# An antibody Fv against ribosomal protein bS16

The starting design is an antibody Fv that sits across a strand surface of its target, small ribosomal subunit protein bS16 from Desulforudis audaxviator, and reaches the neighboring loops and helices. All structures and binding effects described here are computed, and none has been measured.

Target: MAVKIRLKRMGAKRDPFYRIVVSDARSPRDGRFIEQIGYYDPLEEPARISVDEAKARVWLQQGAQMTETVRSLFKKSGVLERLGAERAEERG

Starting design: VH: QVQLVQSGAEVKKPGASVKVSCKGSGYNFYKSFTHWVRQAPGQRLEWIGEIAPKYKFTRYNQKFKGRVTLTVDISASTAYMELSSLRSEDTAVYYCARFPHVGKEPDIWGQGTLVTVSS VL: DVVMTQSPLSLPVTPGEPASISCRSSQSLNSSYQKYPFNWYLQKPGQSPQLLIYGISNRYSGVPDRFSGSGSGTDFTLKISRVEAEDVGVYYCMQRVGQPITFGQGTKVEIK

In silico complex, binder last:
């Protein structure tokens, strides 16, 4: 069973924000999700992004796939780099 | 004015739970993050977690995994931190705080709540 | 966790003299989504922490210009050009880029 980490649009038409959610890859984009692991508010200055990195790590270790947008956000916010550093510490 | 007012000091036995309240005033509570930070005697500040009512998102320091719950009552502009399975090592002053995201927002801390865990 | 290491941990000073506190993070604090990745707080005796410097080098409202912050990447410095008696307390660096948010050990500034 494939799961993905994706954005789910929230908020008002002129004040959108996004939940960062884990969902079944077969689920509709606006359908149910398994768990929220973060949020992204692009209209804040600077944009607000927050990720529960412990939850993200568990899901990624279980094979969850990031959408291209989520991957970009995780890269820019440093989440990917920090998760890589934590894996190195666990091996050492 | 802009302020955070916390509930009073608590004395608890090991294994009990404590719930600290933090009432905010003078700002938009719904759109703001409430952080929780503690300081054991002679120790550094330690972040516990944050809650963001607008985003329906709560984030915890993994060190407290399974023992801390952050909640809000939006209509009362009040945040709560509940810590369960208390140990003597949990003796600390617990602060709620608002950290700015944009440059002109105030940085505000509550007055602190001493929680003492002793037998 | 991002480990924040302060030096020195104890800093006795004579009023009117300069003081310098360093803080090193175990990971780079660059982020396009966190405007205030690194901050300095002062905790005076018996008080809650108060913000001094946000976003590495910006003085918070009401903070005297004798306080200045600098640094980048992993190395950061707080300077007090002329220490005054009211500056005593414990100084903490704080990072908001990594999870959890973490603070340094503190630097106790006290008058000789």

Numbering is sequential along each chain. Antibody residues carry the prefix VH or VL, and all others belong to the target.

In CDR-H2, VH Y55 and VH F57 lie against the strands around Y39, while VH K54 forms salt bridges with D15 and D41. VH H101 in CDR-H3 rests on P46 and R48. In the light chain, VL Y33 reaches the helical residues K76 and S77, and VL Q99 hydrogen-bonds to the backbone of V51 and E53. This design is the first reference, a role that passes to any mutant that outranks it.

## The light chain and the helix at K76

The mutant VL S32T is predicted to bind about as well as the reference and is not kept. Serine only grazes P46 and K76, whereas threonine hydrogen-bonds to the K76 backbone, and VH K31 gains a salt bridge with D15. Such polar contacts compete with water, which may explain the lack of benefit.

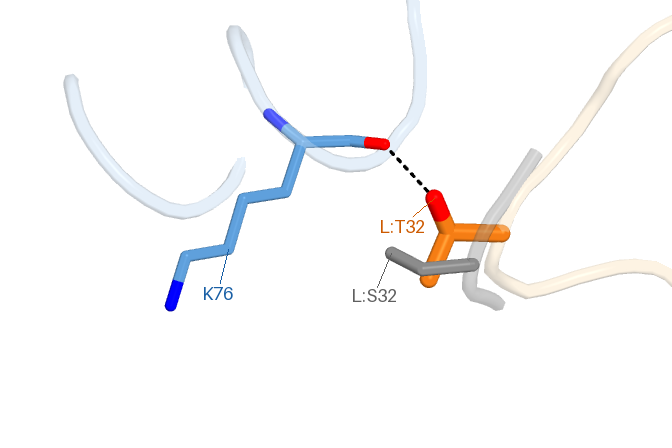
VL S32T beside target K76, with the old side chain in gray, the new one in orange and the target in blue. Here and below, any dashes link polar atoms that lie close in one sampled model; the text counts only contacts that most of the models share.

Pairing VL Y33N with VL G98Y is predicted to improve binding. Asparagine gives up the tyrosine's packing on A47, I49 and K76, but stays against S77 and bonds to the K76 backbone. In CDR-L3, the new tyrosine covers R82 and E86, where glycine offered almost no surface. VH K31 also gains bonds to E44 and R48, and VH R59 to the V51 backbone. Neither swap can be credited alone, and both enter the reference.

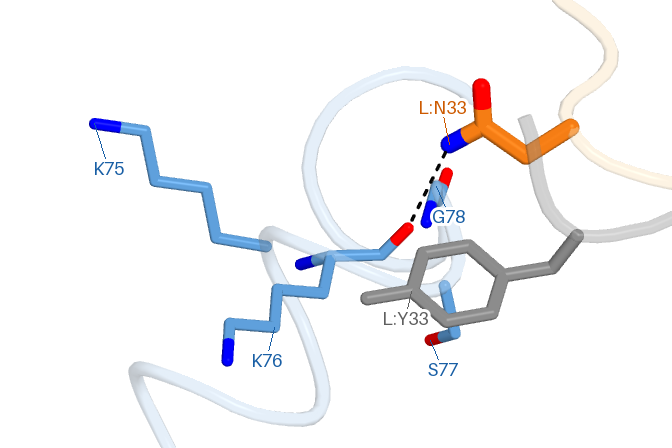
VL Y33N near target K76 and S77, with the old binder overlaid on the new pose.

## The heavy chain over Y39

With VH F33V, predicted affinity is higher, and the swap is carried forward. The CDR-H1 phenylalanine lay against Y39 and R48, which valine scarcely reaches. VH A52 now settles on Y39, while VH K31 loses its bonds to E44 and R48. A plausible reading is that the bulky ring kept CDR-H2 from seating comfortably.

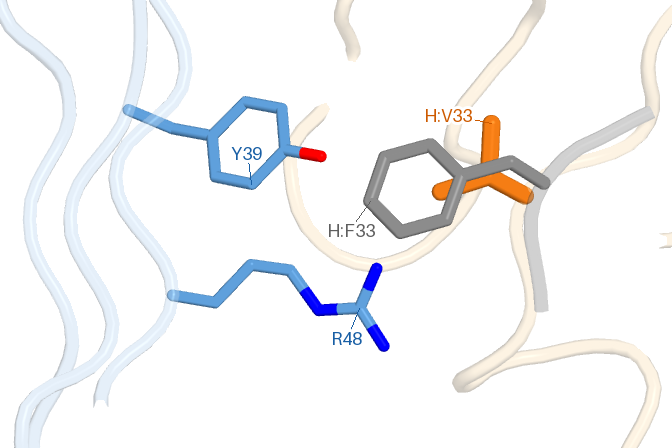
VH F33V with target Y39 and R48.

The double mutant VH A52F and VH K56Q leaves predicted binding about the same, so the reference stands. Phenylalanine extends alanine's contact with Y39 to R48, and glutamine replaces a positive charge near R19 with a hydrogen bond. Losses may offset these gains: VH K54 parts from D15, and VH Y55 from R48.

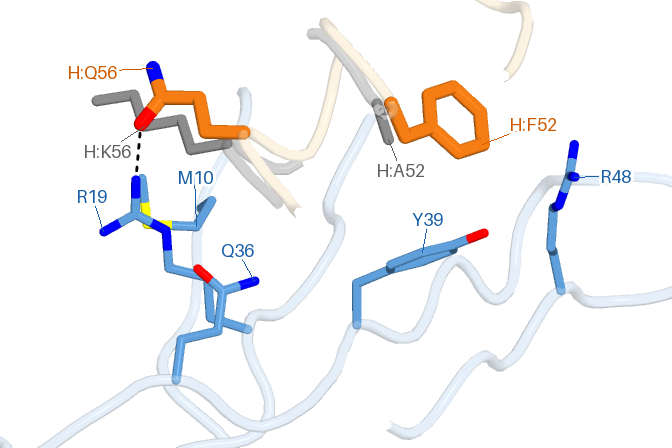
VH A52F and VH K56Q among target R19, Q36, Y39 and R48.

## CDR-H3 and the light-chain loops

Together, VH V102N, VL N33Y and VL Y98H are expected to help slightly, and this mutant becomes the reference. VH N102 exchanges valine's nonpolar contact with P46 for a hydrogen bond to the E45 backbone, a natural partner for an amide. The restored VL Y33 lies on K76 and S77 in place of asparagine's backbone bond, while VL H98 largely lets go of R82. The small gain cannot be assigned to any one swap.

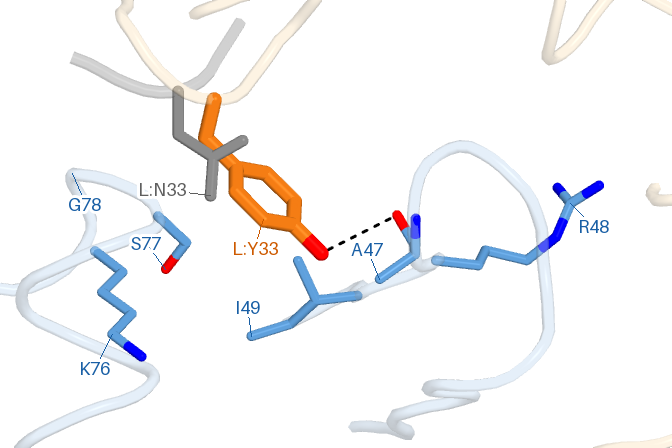
VL N33Y near target A47, I49, K76 and S77.

On its own, VL Y33N is predicted to be tolerated, without a gain, and tyrosine stays. Asparagine bonds to the backbone of K75 and K76 instead of covering S77. Elsewhere, VH E50 gains a bond to S50, but VH R59 and VH H101 lose their backbone bonds. In this setting, a ring and a small amide appear to serve equally well.

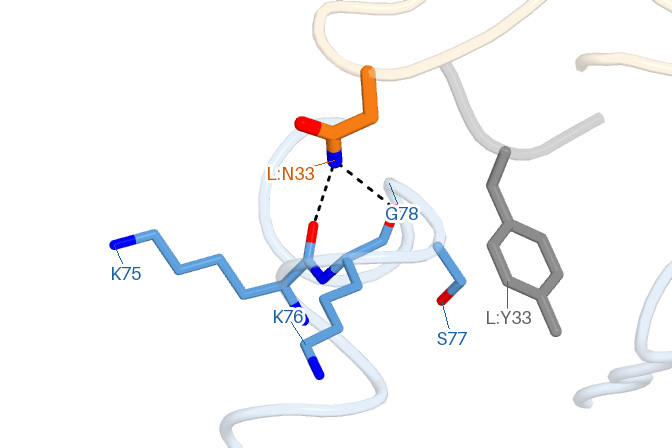
VL Y33N beside target K75, K76 and S77, with the old binder superimposed on the new pose.

## CDR-H2 on the strands and CDR-L1 on the helix

The mutant carrying VH Y55D and VL Y33Q is predicted to bind far more weakly and is set aside. It cannot be placed reliably on the target, so only the old contacts offer clues. VH Y55 touched F17, Y39, D41 and R48 and hydrogen-bonded to D41. Aspartate would remove that broad ring and bring a negative charge toward D41. This seems the likelier cause, since VL position 33 has already accepted an amide, but the swaps are not tested separately.

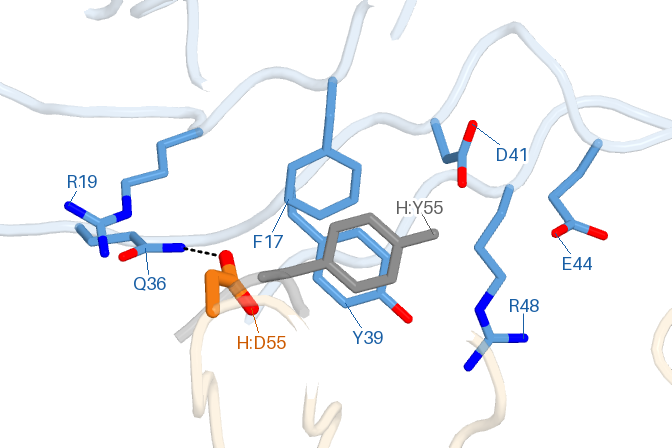
VH Y55D with target F17, Y39, D41 and R48.

Combining VH F57T and VH R59N is expected to hurt greatly, and neither is kept. Phenylalanine spanned Q36, I37, G38, Y39 and D52, whereas threonine reaches only Y39. Asparagine still touches D52 but bonds to S50 instead of the V51 backbone. VH K54 also leaves F17, and VH Y55 loses its backbone bond to Q36, suggesting that the shorter side chains loosen the whole loop.

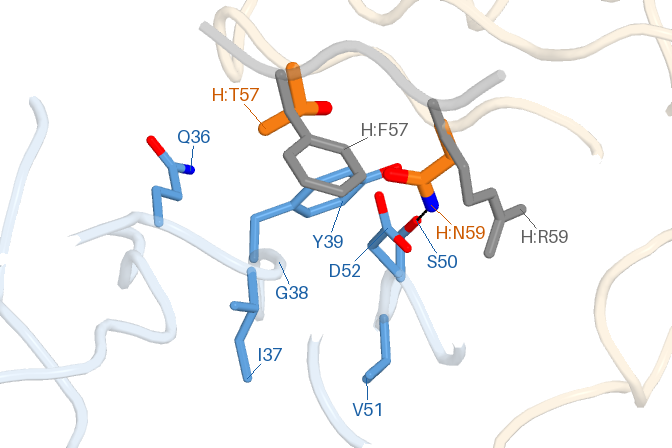
VH F57T and VH R59N against target Q36 to Y39 and S50 to D52.

VL Y33W makes little difference to predicted affinity and is not adopted. Where tyrosine covered K76 and S77, tryptophan lies along S77, G78 and R82 and bonds to the S77 backbone. Meanwhile, VL K35 leaves P46. The larger ring seems to shift contact along the surface without improving the overall fit.

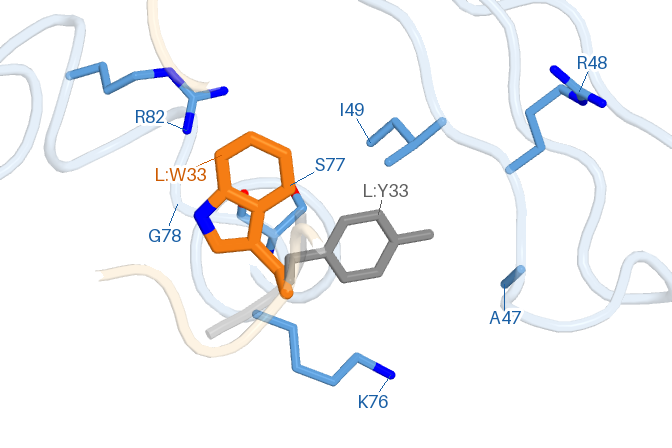
VL Y33W near target K76, S77, G78 and R82.

## The acidic loops and the interface rim

The triple mutant VH K56G, VH H101Y and VL Q99E is predicted to bind far worse and is dropped. Glycine removes the like charge near R19, and tyrosine adds backbone bonds to A47 and R48 to the one at P46. However, glutamate loses glutamine's bond to V51 and sets a negative charge beside D52 and E53. VH Y55 also loses its bond to Q36. Repulsion at the acidic patch is a reasonable suspect, though the other swaps may contribute.

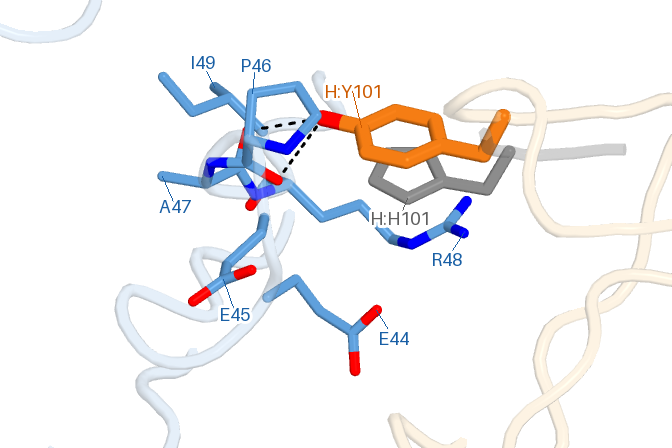
VH H101Y alongside target P46, A47 and R48.

VH K56S, VL K35V and VL V97Y are predicted to be neutral as a group, leaving the reference in place. Serine turns the charge conflict with R19 into a hydrogen bond, and tyrosine bonds to E81 and R82, where the old valine hardly reached. In exchange, VL V35 gives up lysine's contact with P46 and VH R59 loses its bond to V51, which may cancel the gains.

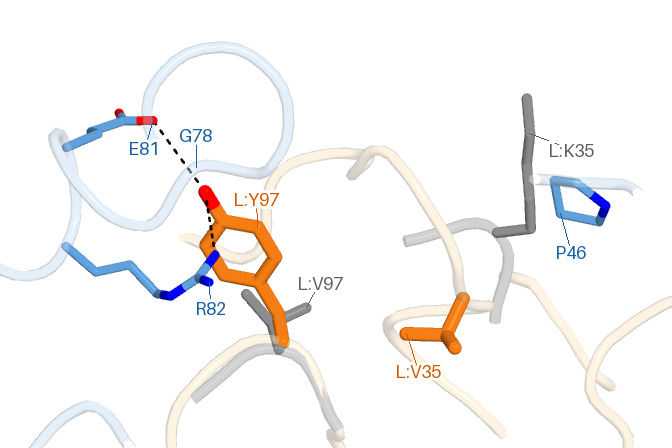
VL V97Y and VL K35V with target P46, E81 and R82.

Predicted affinity is essentially unchanged by VH N102K, so asparagine remains. Lysine loses the bond to the E45 backbone and only brushes E45 and P46, forming no salt bridge despite the nearby acid. VL Y33 gains a bond to the K76 backbone. The E45 bond therefore looks dispensable.

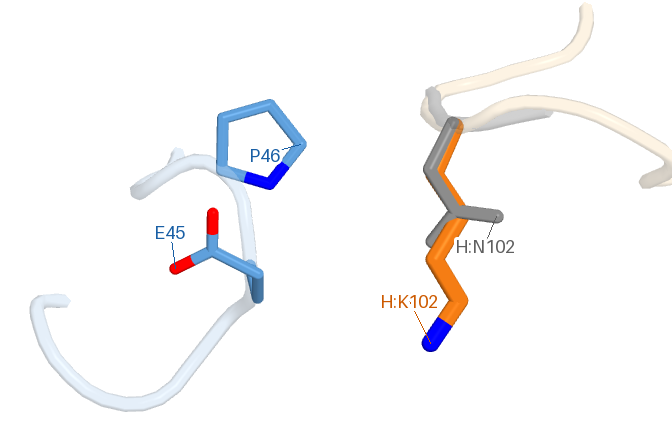
VH N102K next to target E45 and P46.

The combination of VH F57V, VL Y33N and VL Q99H is predicted to be severely damaging and is rejected. Valine retains only Y39 from the phenylalanine's broad footprint, and histidine makes no lasting contact where glutamine held V51 and E53. VH Y55 and VH R59 lose their backbone bonds too. VL N33 touches S77 and bonds to the A47 backbone. Because that swap is tolerated alone, suspicion falls on the other two.

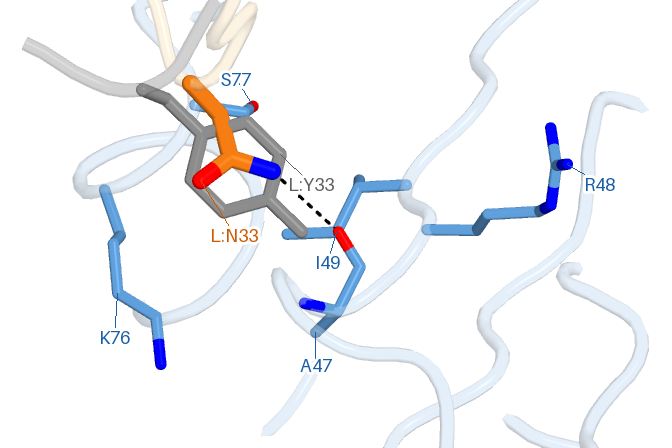
VL Y33N among target A47, K76 and S77.

## CDR-H3 at P46 and R48

With VH Y30R and VH H101Y, the Fv is predicted to bind slightly more weakly, and the reference holds. VH position 30 barely meets the target with either residue. VH Y101 keeps contact with R48, but trades histidine's hold on P46 for a bond to the I49 backbone, while VH Y55 leaves R48. These rearrangements do not clearly explain the small decline.

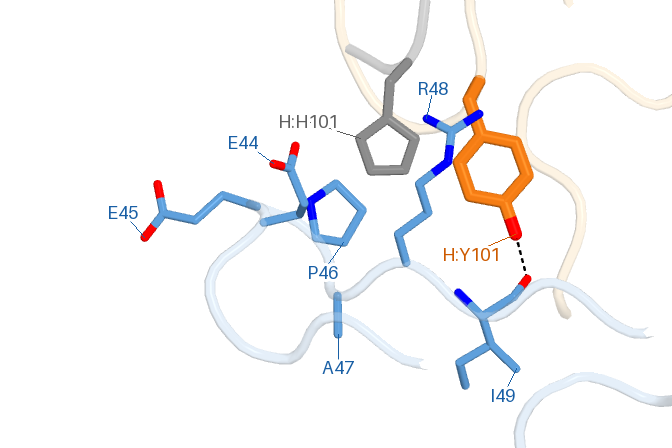
VH H101Y with target P46, R48 and I49.

The pair VH H101W and VL S32D is predicted to bind much like the reference and is not retained. Tryptophan preserves histidine's bond to the P46 backbone and its contact with R48, though it no longer lies against P46. Both rings carry an NH donor, which may explain the tolerance. Neither serine nor aspartate at VL position 32 engages the target consistently.

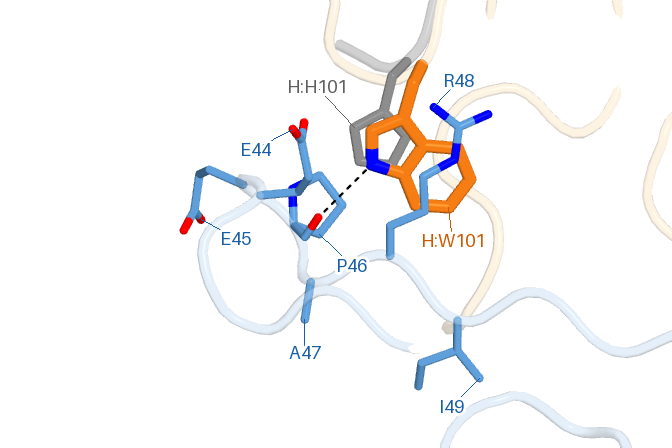
VH H101W beside target P46 and R48.

## What the target asks of a binder

The best design overall is the reference formed by VH V102N, VL N33Y and VL Y98H. Its net differences from the start are VH F33V, VH V102N and VL G98H. It is predicted to bind far better than the starting Fv, and its interface is modelled with confidence.

Final design: VH: QVQLVQSGAEVKKPGASVKVSCKGSGYNFYKSVTHWVRQAPGQRLEWIGEIAPKYKFTRYNQKFKGRVTLTVDISASTAYMELSSLRSEDTAVYYCARFPHNGKEPDIWGQGTLVTVSS VL: DVVMTQSPLSLPVTPGEPASISCRSSQSLNSSYQKYPFNWYLQKPGQSPQLLIYGISNRYSGVPDRFSGSGSGTDFTLKISRVEAEDVGVYYCMQRVHQPITFGQGTKVEIK

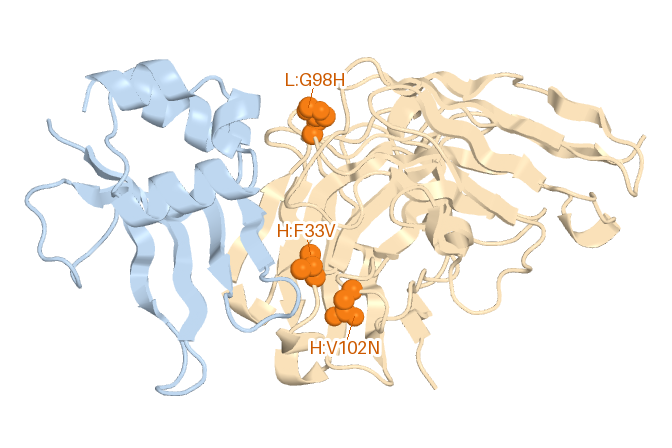
The whole final complex, with the target in pale blue, the binder in pale orange and side chains that differ from the start as orange spheres.

The predictions favor an aromatic core of VH Y55 and VH F57 on the strands around Y39, flanked by the positive VH K54 at D15 and D41 and the long donor VH R59 at V51. They also favor a neutral amide at VL position 99, a ring that can bond to P46 at VH position 101, and valine over phenylalanine at VH position 33, the only gain traced to a single swap. VL position 33 and VH position 102 accept varied side chains.

The changes to avoid, inferred from mutants with several swaps, are shrinking the CDR-H2 aromatics and placing acids beside D41 or the D52 and E53 patch. Extra hydrogen bonds at the rim bring little predicted benefit, so the priority is to keep the core seated.